# Designing a minibinder against a protein E-like domain from Syntrophorhabdus

The target, a surface-adhesin protein E-like domain-containing protein from an unclassified Syntrophorhabdus, posed a problem of mixed chemistry. Its site combined aromatic and aliphatic side chains with charges of both signs, and a binder had to cover nonpolar surface without stranding polar groups that would otherwise pair with water.

Target sequence: MRLLSGVALLTAILLSVGQAESKEWVNLMSDSDYQYAYEKDSIVHPGKDVVNVWVRRECKDEAARQRVVAGRKEDPVLYKDYRGSKQLIEINCVKRTMDVLSSADYKSNGDTLWSMTFSIRNPDQIPPGSRIDNVADIVCGKE

Starting binder, 65 residues: MDDDYSAEEAFLRALLKAVEAEIKNTSDPEKLKKLLAMREAILAEIAEYGMLYKKPKPDDDEREQ

This is the structural model for those sequences.
Amino acid sequence: MRLLSGVALLTAILLSVGQAESKEWVNLMSDSDYQYAYEKDSIVHPGKDVVNVWVRRECKDEAARQRVVAGRKEDPVLYKDYRGSKQLIEINCVKRTMDVLSSADYKSNGDTLWSMTFSIRNPDQIPPGSRIDNVADIVCGKE
Amino acid sequence: MDDDYSAEEAFLRALLKAVEAEIKNTSDPEKLKKLLAMREAILAEIAEYGMLYKKPKPDDDEREQ
């Protein structure tokens, strides 16, 4: 016997897929190779004082991409189309810690080159001056 | 500002910590292979940051006074 609250189930699946295709990456800092950003619509609060958010670094242009690709040690055929990396980060706003929950590398066409979801929690101090330090100031609601 | 990539190096070390913890706790050979490749890539990038901002290379040492 299957429960056909299926309209609600199908709607949730479709909404999840459509809303999971987030459109708004908010720029943070940049360096010579990368533009750093966080995904505004990925922000969720799984508990008190805790915030999850996707962050990324993306090659700024084709020249930067070529420099980055030339320096990477992965399979050069596979990684020739590398464009950027993103991580799902859990921030504890009170302790000012971060924990990397997932990491992925992606191509110019958006396809995943590589991904990992971590099963071991490793909260650590947010590095000062880092993109995560800036993101924590934004997402922890301290206006 | 003086965020000369040193803050990104620190982020990479946090990511490395997560990778190394996962390596210690996985017995799946496919997952382990991916984690070891990721670890090596992170370490190479960390070393690259050190080369860029720690000090000039010896050949940039104005050829040894």

All structures and changes in binding came from computation, not experiment. The binder met the target through two helices. A script chose its mutations, and each variant was built from and compared with the best design so far, the incumbent.

## 1. L12F, M38W and A41I

Predicted affinity fell with L12F, M38W and A41I. All three larger side chains gained packing: Phe12 against the target's Arg57, Trp38 against Ser103, and Ile41 against Arg72 and Tyr79. However, binder Glu8 lost its salt bridge to Arg57. Adding bulk among polar groups may have cost more than it returned.

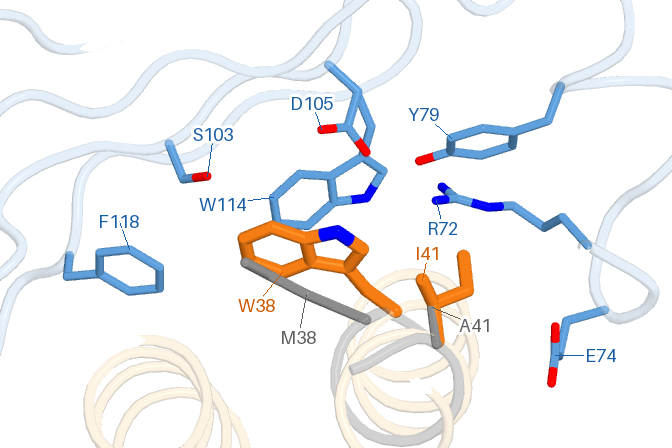
M38W and A41I near target Arg72, Glu74, Tyr79 and Trp114, with old side chains gray, new ones orange and target residues blue. These views use one predicted model apiece and draw its polar contacts as dashes; the text follows the consensus of the predictions, so the two can differ.

## 2. D3R, E8Q and N25D

D3R, E8Q and N25D also lowered predicted affinity. Binder Glu8 had formed salt bridges with target Arg57 and Arg131, whereas neutral Gln8 made hydrogen bonds to Tyr36 and Arg131. Lost charge pairing was a plausible cause, since the other mutations changed no contacts.

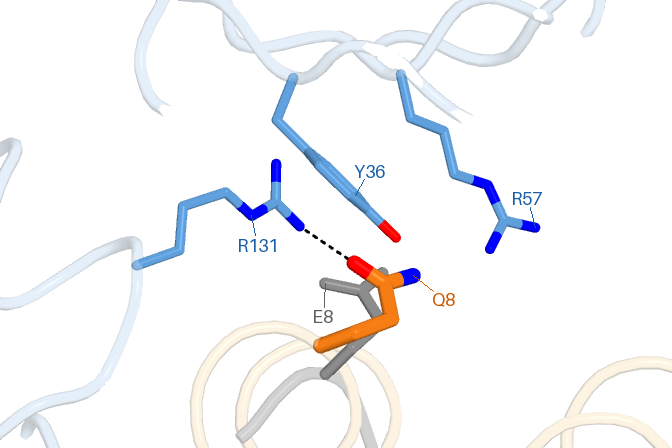
E8Q beside target Tyr36, Arg57 and Arg131.

## 3. E22K and N25Q

With E22K and N25Q, predicted binding was greatly reduced. Binder Glu22, on helix 1, had hydrogen-bonded to target Ser119 and the backbone of Ser119 and Ile120. Lys22, unable to accept hydrogen bonds, merely rested on Met116. Gln25 still touched Ile120, making position 22 the likelier source of the loss.

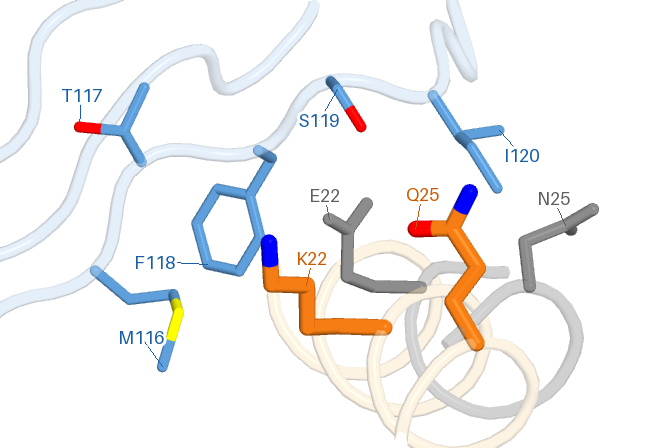
E22K and N25Q beside the target stretch from Met116 to Ile120.

## 4. Y5S, A7M and M38K

Predicted affinity rose with Y5S, A7M and M38K, and this variant became the incumbent. On helix 2, Lys38 kept methionine's contact with target Trp114 and added salt bridges to Glu74 and Asp105, despite nearby Arg72. Lysine's hydrocarbon stem and charged tip seemed suited to this mixed patch. Met7 reached target Met29 and Arg131, beyond alanine's range, and may have shared the credit. Position 5 made no steady contact.

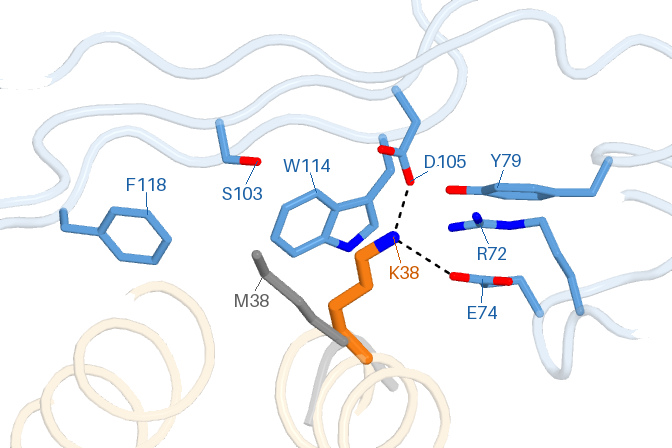
M38K among target Arg72, Glu74, Asp105 and Trp114.

## 5. K17R and E45F

K17R and E45F improved predicted binding, and both were carried forward. Binder Arg17 kept lysine's salt bridge to target Asp124 and added hydrogen bonds to Asn122 and the backbone of Asn122 and Pro123. Arginine's several donors probably suited this loop. Phe45 gave up a salt bridge to target Arg57 and only grazed Gly71 and Lys73.

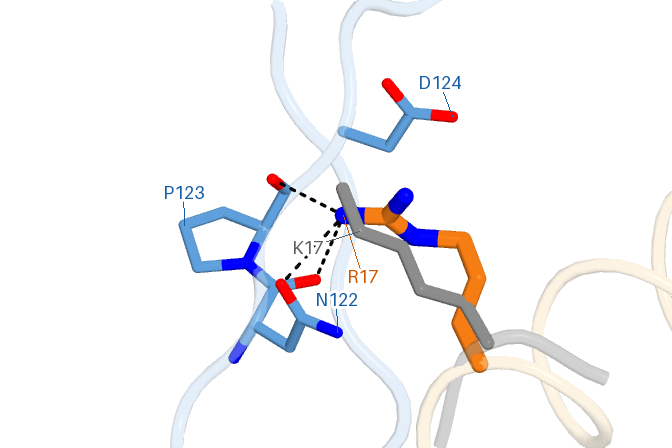
K17R beside target Asn122, Pro123 and Asp124.

## 6. D3K, L15V, K34R and Q65E

Predicted affinity was higher with D3K, L15V, K34R and Q65E, which together gave a new incumbent. Binder Val15 packed against target Gln87 and Ser103, where leucine had touched Phe118. Lys3 gained a contact with target Pro127, while the unchanged Met1 settled onto Pro127 and Ile132 and made a backbone hydrogen bond to Asp124. Arg34 kept its bond to the target's Ser115 backbone but lost packing, and Glu65 stayed clear. Anchoring the binder's N-terminus may have helped, though no mutation was isolated.

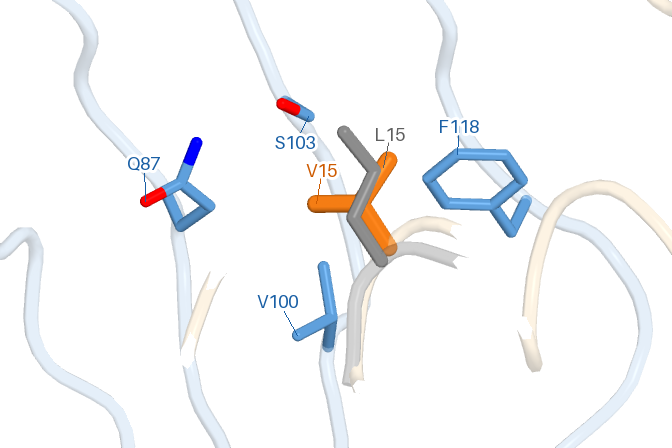
L15V among target Gln87, Val100, Ser103 and Phe118.

## 7. E22N, A44R, F45Y and D61L

E22N, A44R, F45Y and D61L left predicted binding essentially unchanged, so the incumbent stayed. Binder Asn22 preserved glutamate's hydrogen bonds to target Ser119, suggesting that these mattered more than charge. Arg44 lay against the like-charged target Lys73, Tyr45 added packing on Arg72, and Leu61 made no steady contact.

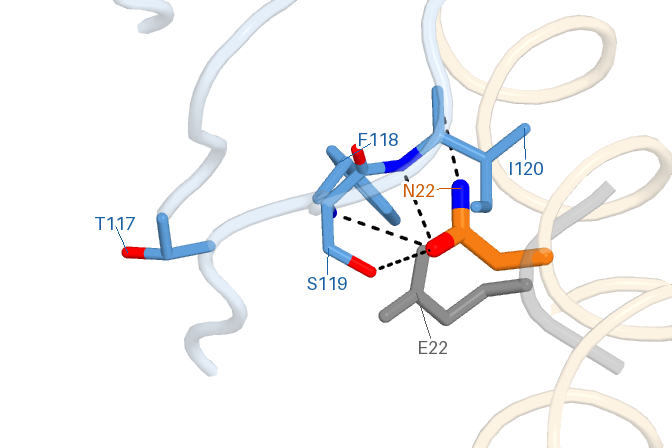
E22N beside target Phe118, Ser119 and Ile120.

## 8. R34Y and K38R

Predicted affinity fell sharply with R34Y and K38R. Binder Tyr34 exchanged a hydrogen bond to the target's Ser115 backbone for packing on Trp114. Arg38 reproduced all of lysine's contacts, including both salt bridges. These small changes did not explain so large a loss.

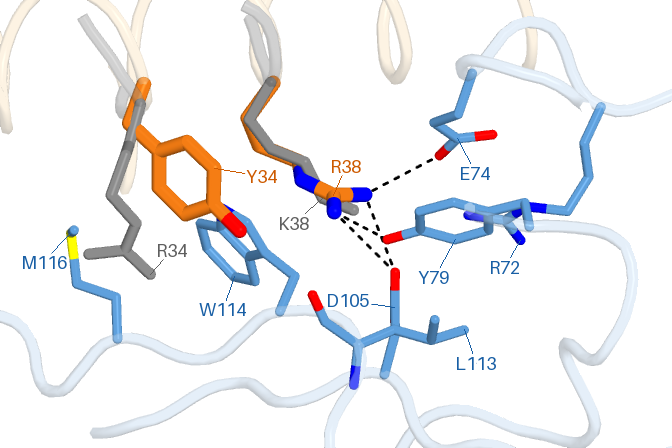
K38R and R34Y near target Glu74, Asp105, Trp114 and Met116.

## 9. L35F, K38Q, D59N and D61Y

L35F, K38Q, D59N and D61Y gave a much lower predicted affinity. Binder Gln38 still touched target Trp114 but lost the salt bridges to Glu74 and Asp105 and a hydrogen bond to Tyr79, probably a costly change. Phe35 lay on target Met116 as leucine had, and the two loop mutations made no steady contact. The binder also shifted, loosening its N-terminus.

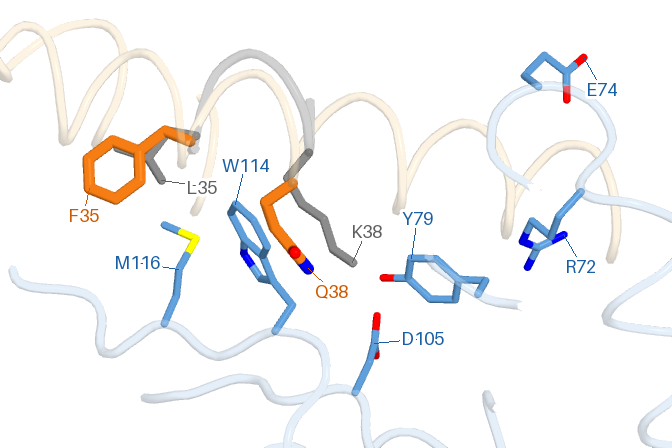
K38Q and L35F near target Glu74, Tyr79, Asp105, Trp114 and Met116.

## 10. D2E, A14R, A44K and K57Q

D2E, A14R, A44K and K57Q greatly reduced predicted binding. The binder adopted a different pose, with position 44 leaving target Lys73 to pair with Asp99. Binder Ala14 had sat close to target Met98 and Val100, and arginine may not have fitted there. Glu2, Arg14 and Gln57 ended up without steady partners.

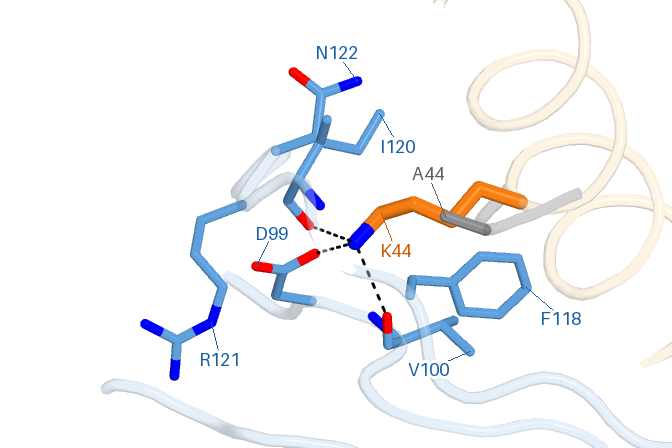
A44K near target Asp99, Val100, Phe118 and Ile120, with the old binder laid onto the new pose.

## 11. N25L, K38Y, E48Q and D61Q

Predicted affinity was lower with N25L, K38Y, E48Q and D61Q. Binder Tyr38 hydrogen-bonded to target Ser103 and Asp105 but could not replace lysine's salt bridges, and Gln48 lost one to Lys73. Leu25 stayed on target Ile120. The pose shifted and binder Met1 detached, so several losses may have contributed.

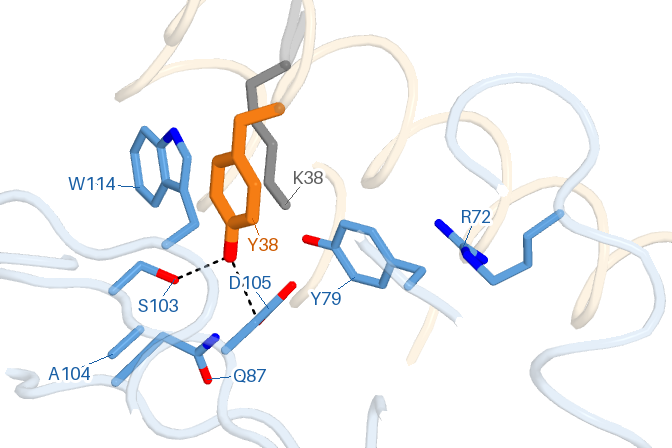
K38Y beside target Ser103, Asp105 and Trp114.

## 12. F11L, K24E and M51E

Predicted binding barely changed with F11L, K24E and M51E, which were not kept. Binder Phe11 had packed among target Val55, Gln87, Met98 and Ile132. The smaller leucine retained Ile132 and touched Tyr36, apparently enough in this setting. Positions 24 and 51 remained away from the target.

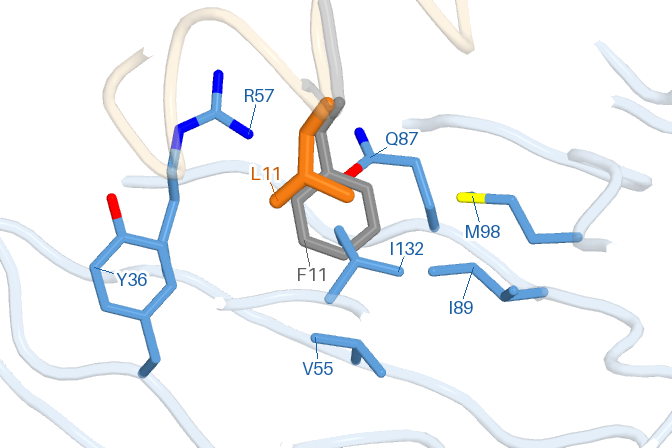
F11L among target Tyr36, Val55, Gln87, Met98 and Ile132.

## 13. S6R and F11L

When F11L was paired with S6R, predicted affinity fell. Binder Arg6 made a new contact with target Gly129, the pose shifted, Leu11 touched only Gln87, and Met1 came loose. Since leucine had been tolerated before, Arg6 or the combination was the more likely cause.

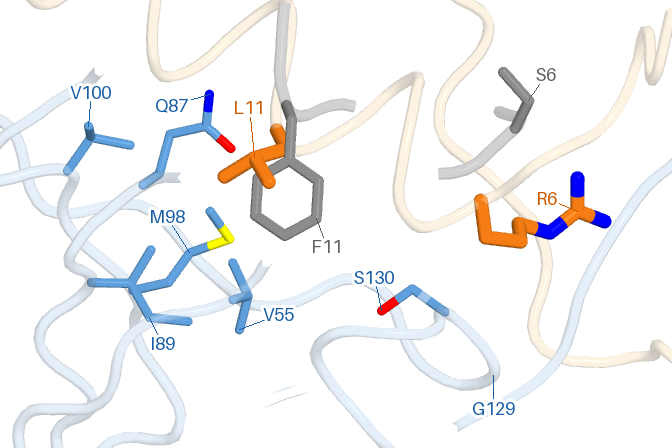
F11L and S6R near target Gln87, Met98, Gly129 and Ser130.

## 14. E22A and E48K

E22A and E48K caused a steep fall in predicted affinity. No reliable pose emerged, so new contacts could not be assigned. Chemically, Ala22 could not supply glutamate's hydrogen bonds to target Ser119, and Lys48 could not keep the salt bridge to target Lys73.

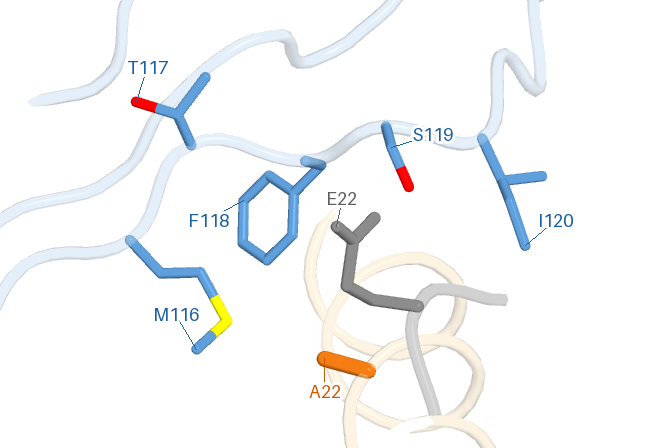
E22A beside target Phe118, Ser119 and Ile120.

## 15. M7Q and L12I

Predicted binding was reduced by M7Q and L12I. Binder Met7 had nestled among target Met29, Tyr36, Arg131, Ile132 and Val135, whereas Gln7 touched only Ser130 in a shifted pose. A polar amide was probably a poor match for this largely nonpolar patch. Position 12 lost only a marginal contact with target Arg57.

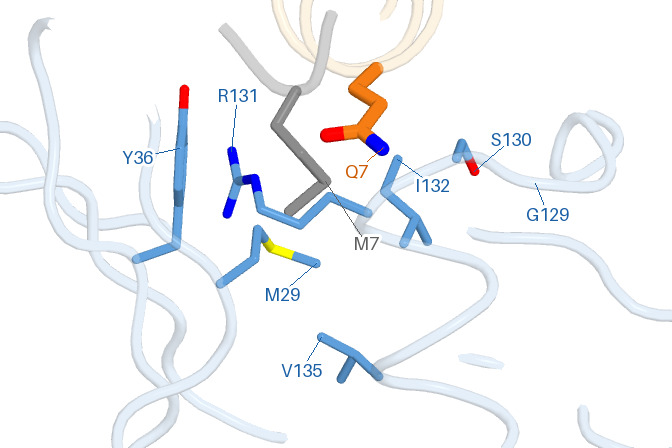
M7Q near target Met29, Tyr36, Ser130, Ile132 and Val135.

## 16. D61E and E62I

D61E and E62I had no appreciable effect on predicted affinity, and the incumbent stood. Both lay in the binder's C-terminal tail, without steady target contacts before or after.

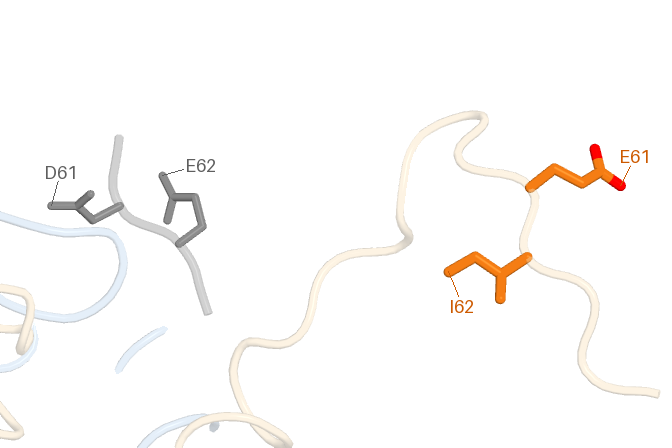
D61E and E62I, with the old binder laid onto the new pose and no target residue near enough to draw.

## 17. M1L, A18K, E22V and R63T

Predicted affinity was far lower with M1L, A18K, E22V and R63T. Binder Val22 packed on target Met116 and Phe118 but made no hydrogen bonds, and Leu1 lost all of methionine's contacts. Replacing a small alanine on target Phe118, Lys18 reached Asp99 as the pose shifted. That new salt bridge evidently did not offset the losses.

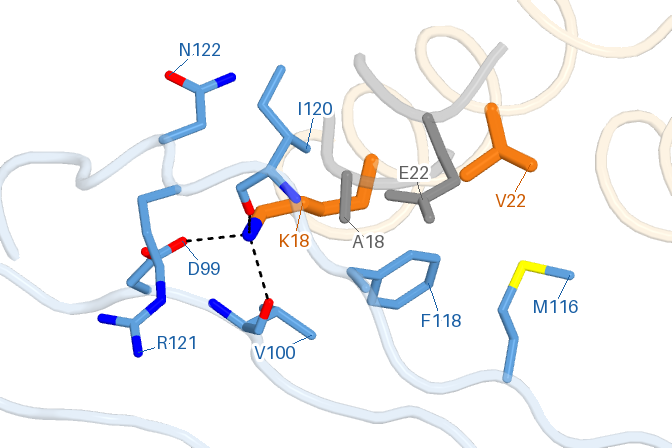
A18K and E22V near target Asp99, Val100, Met116 and Phe118.

## 18. D2L, M7L, E22D and F45L

D2L, M7L, E22D and F45L reduced predicted binding severely. The shorter binder Asp22 bonded to the target backbone but missed the Ser119 side chain. Branched Leu7 left methionine's patch for target Gly129 and Ser130, while Leu2 and Leu45 made little or no contact. The pose shifted and Met1 detached, suggesting that shape mattered even when chemistry was conserved.

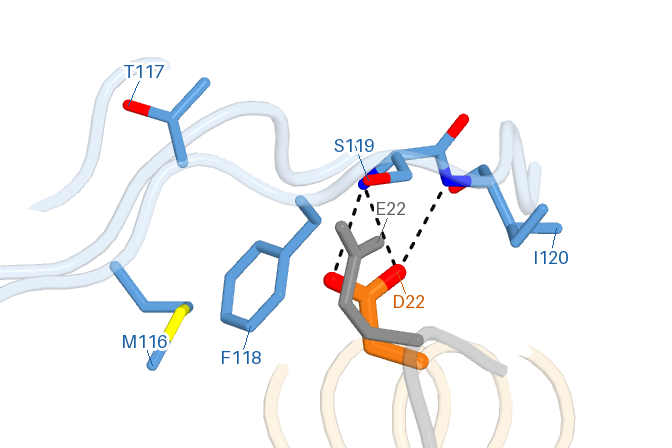
E22D beside target Phe118, Ser119 and Ile120.

## 19. K3R, A21S, R34E and E48K

With K3R, A21S, R34E and E48K, predicted affinity held about level, and the incumbent remained. Binder Arg3 added contact with target Ser130, Ser21 bonded to Asn122, and Glu34 bonded to Trp114 instead of Ser115. Lys48 lost the salt bridge to target Lys73. Its tolerance here pointed toward E22A as the main problem in variant 14.

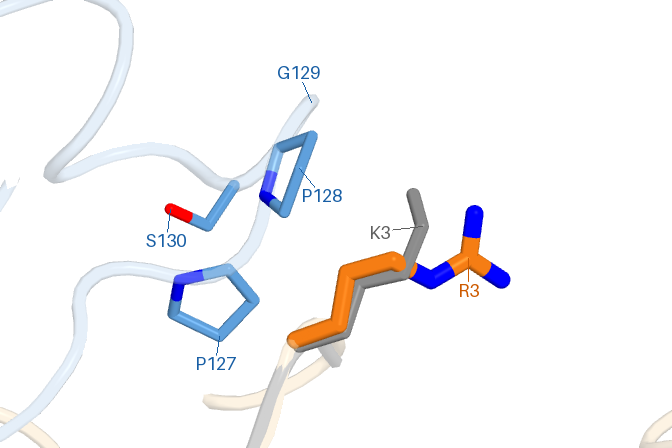
K3R beside the target loop from Pro127 to Ser130.

## What this target wants from a binder

The best design was variant 6, with a predicted affinity far above that of the start and a confidently modelled interface. It carried D3K, Y5S, A7M, L15V, K17R, K34R, M38K, E45F and Q65E.

Its sequence: MDKDSSMEEAFLRAVLRAVEAEIKNTSDPEKLKRLLAKREAILAFIAEYGMLYKKPKPDDDEREE

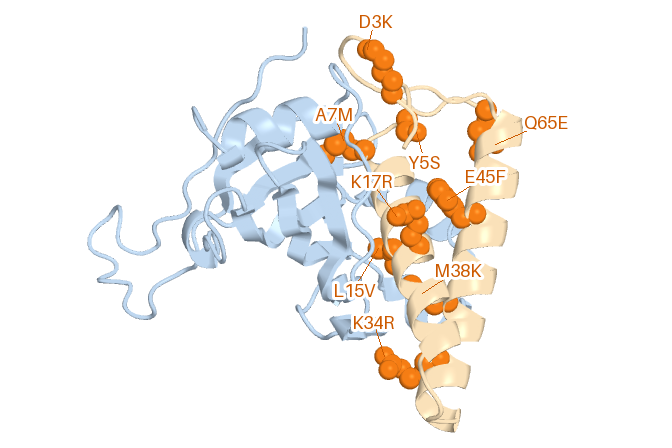
The whole final complex, with the target pale blue, the binder pale orange and side chains differing from the start as orange spheres.

Although mutations were always tested in groups, the predictions favored a recognizable pattern. On helix 1, they favored methionine at position 7 and phenylalanine, or sometimes leucine, at 11, covering the nonpolar surface around target Ile132. Binder Met1 packed alongside them and often detached in weaker-predicted variants. The preferred polar residues were glutamate at 8, arginine at 17 for the target's Asn122 loop, and glutamate or asparagine at 22, able to bond to both the backbone and side chain of target Ser119. On helix 2, they favored lysine at 38, lying on target Trp114 and pairing with Glu74 and Asp105.

The predictions argued against long charged side chains at binder positions 14 and 18, replacing Lys38 or Met7, and giving up the hydrogen bonds at 22. The C-terminal tail offered no apparent gain, and new contacts that came with a displaced pose consistently accompanied lower predicted affinity.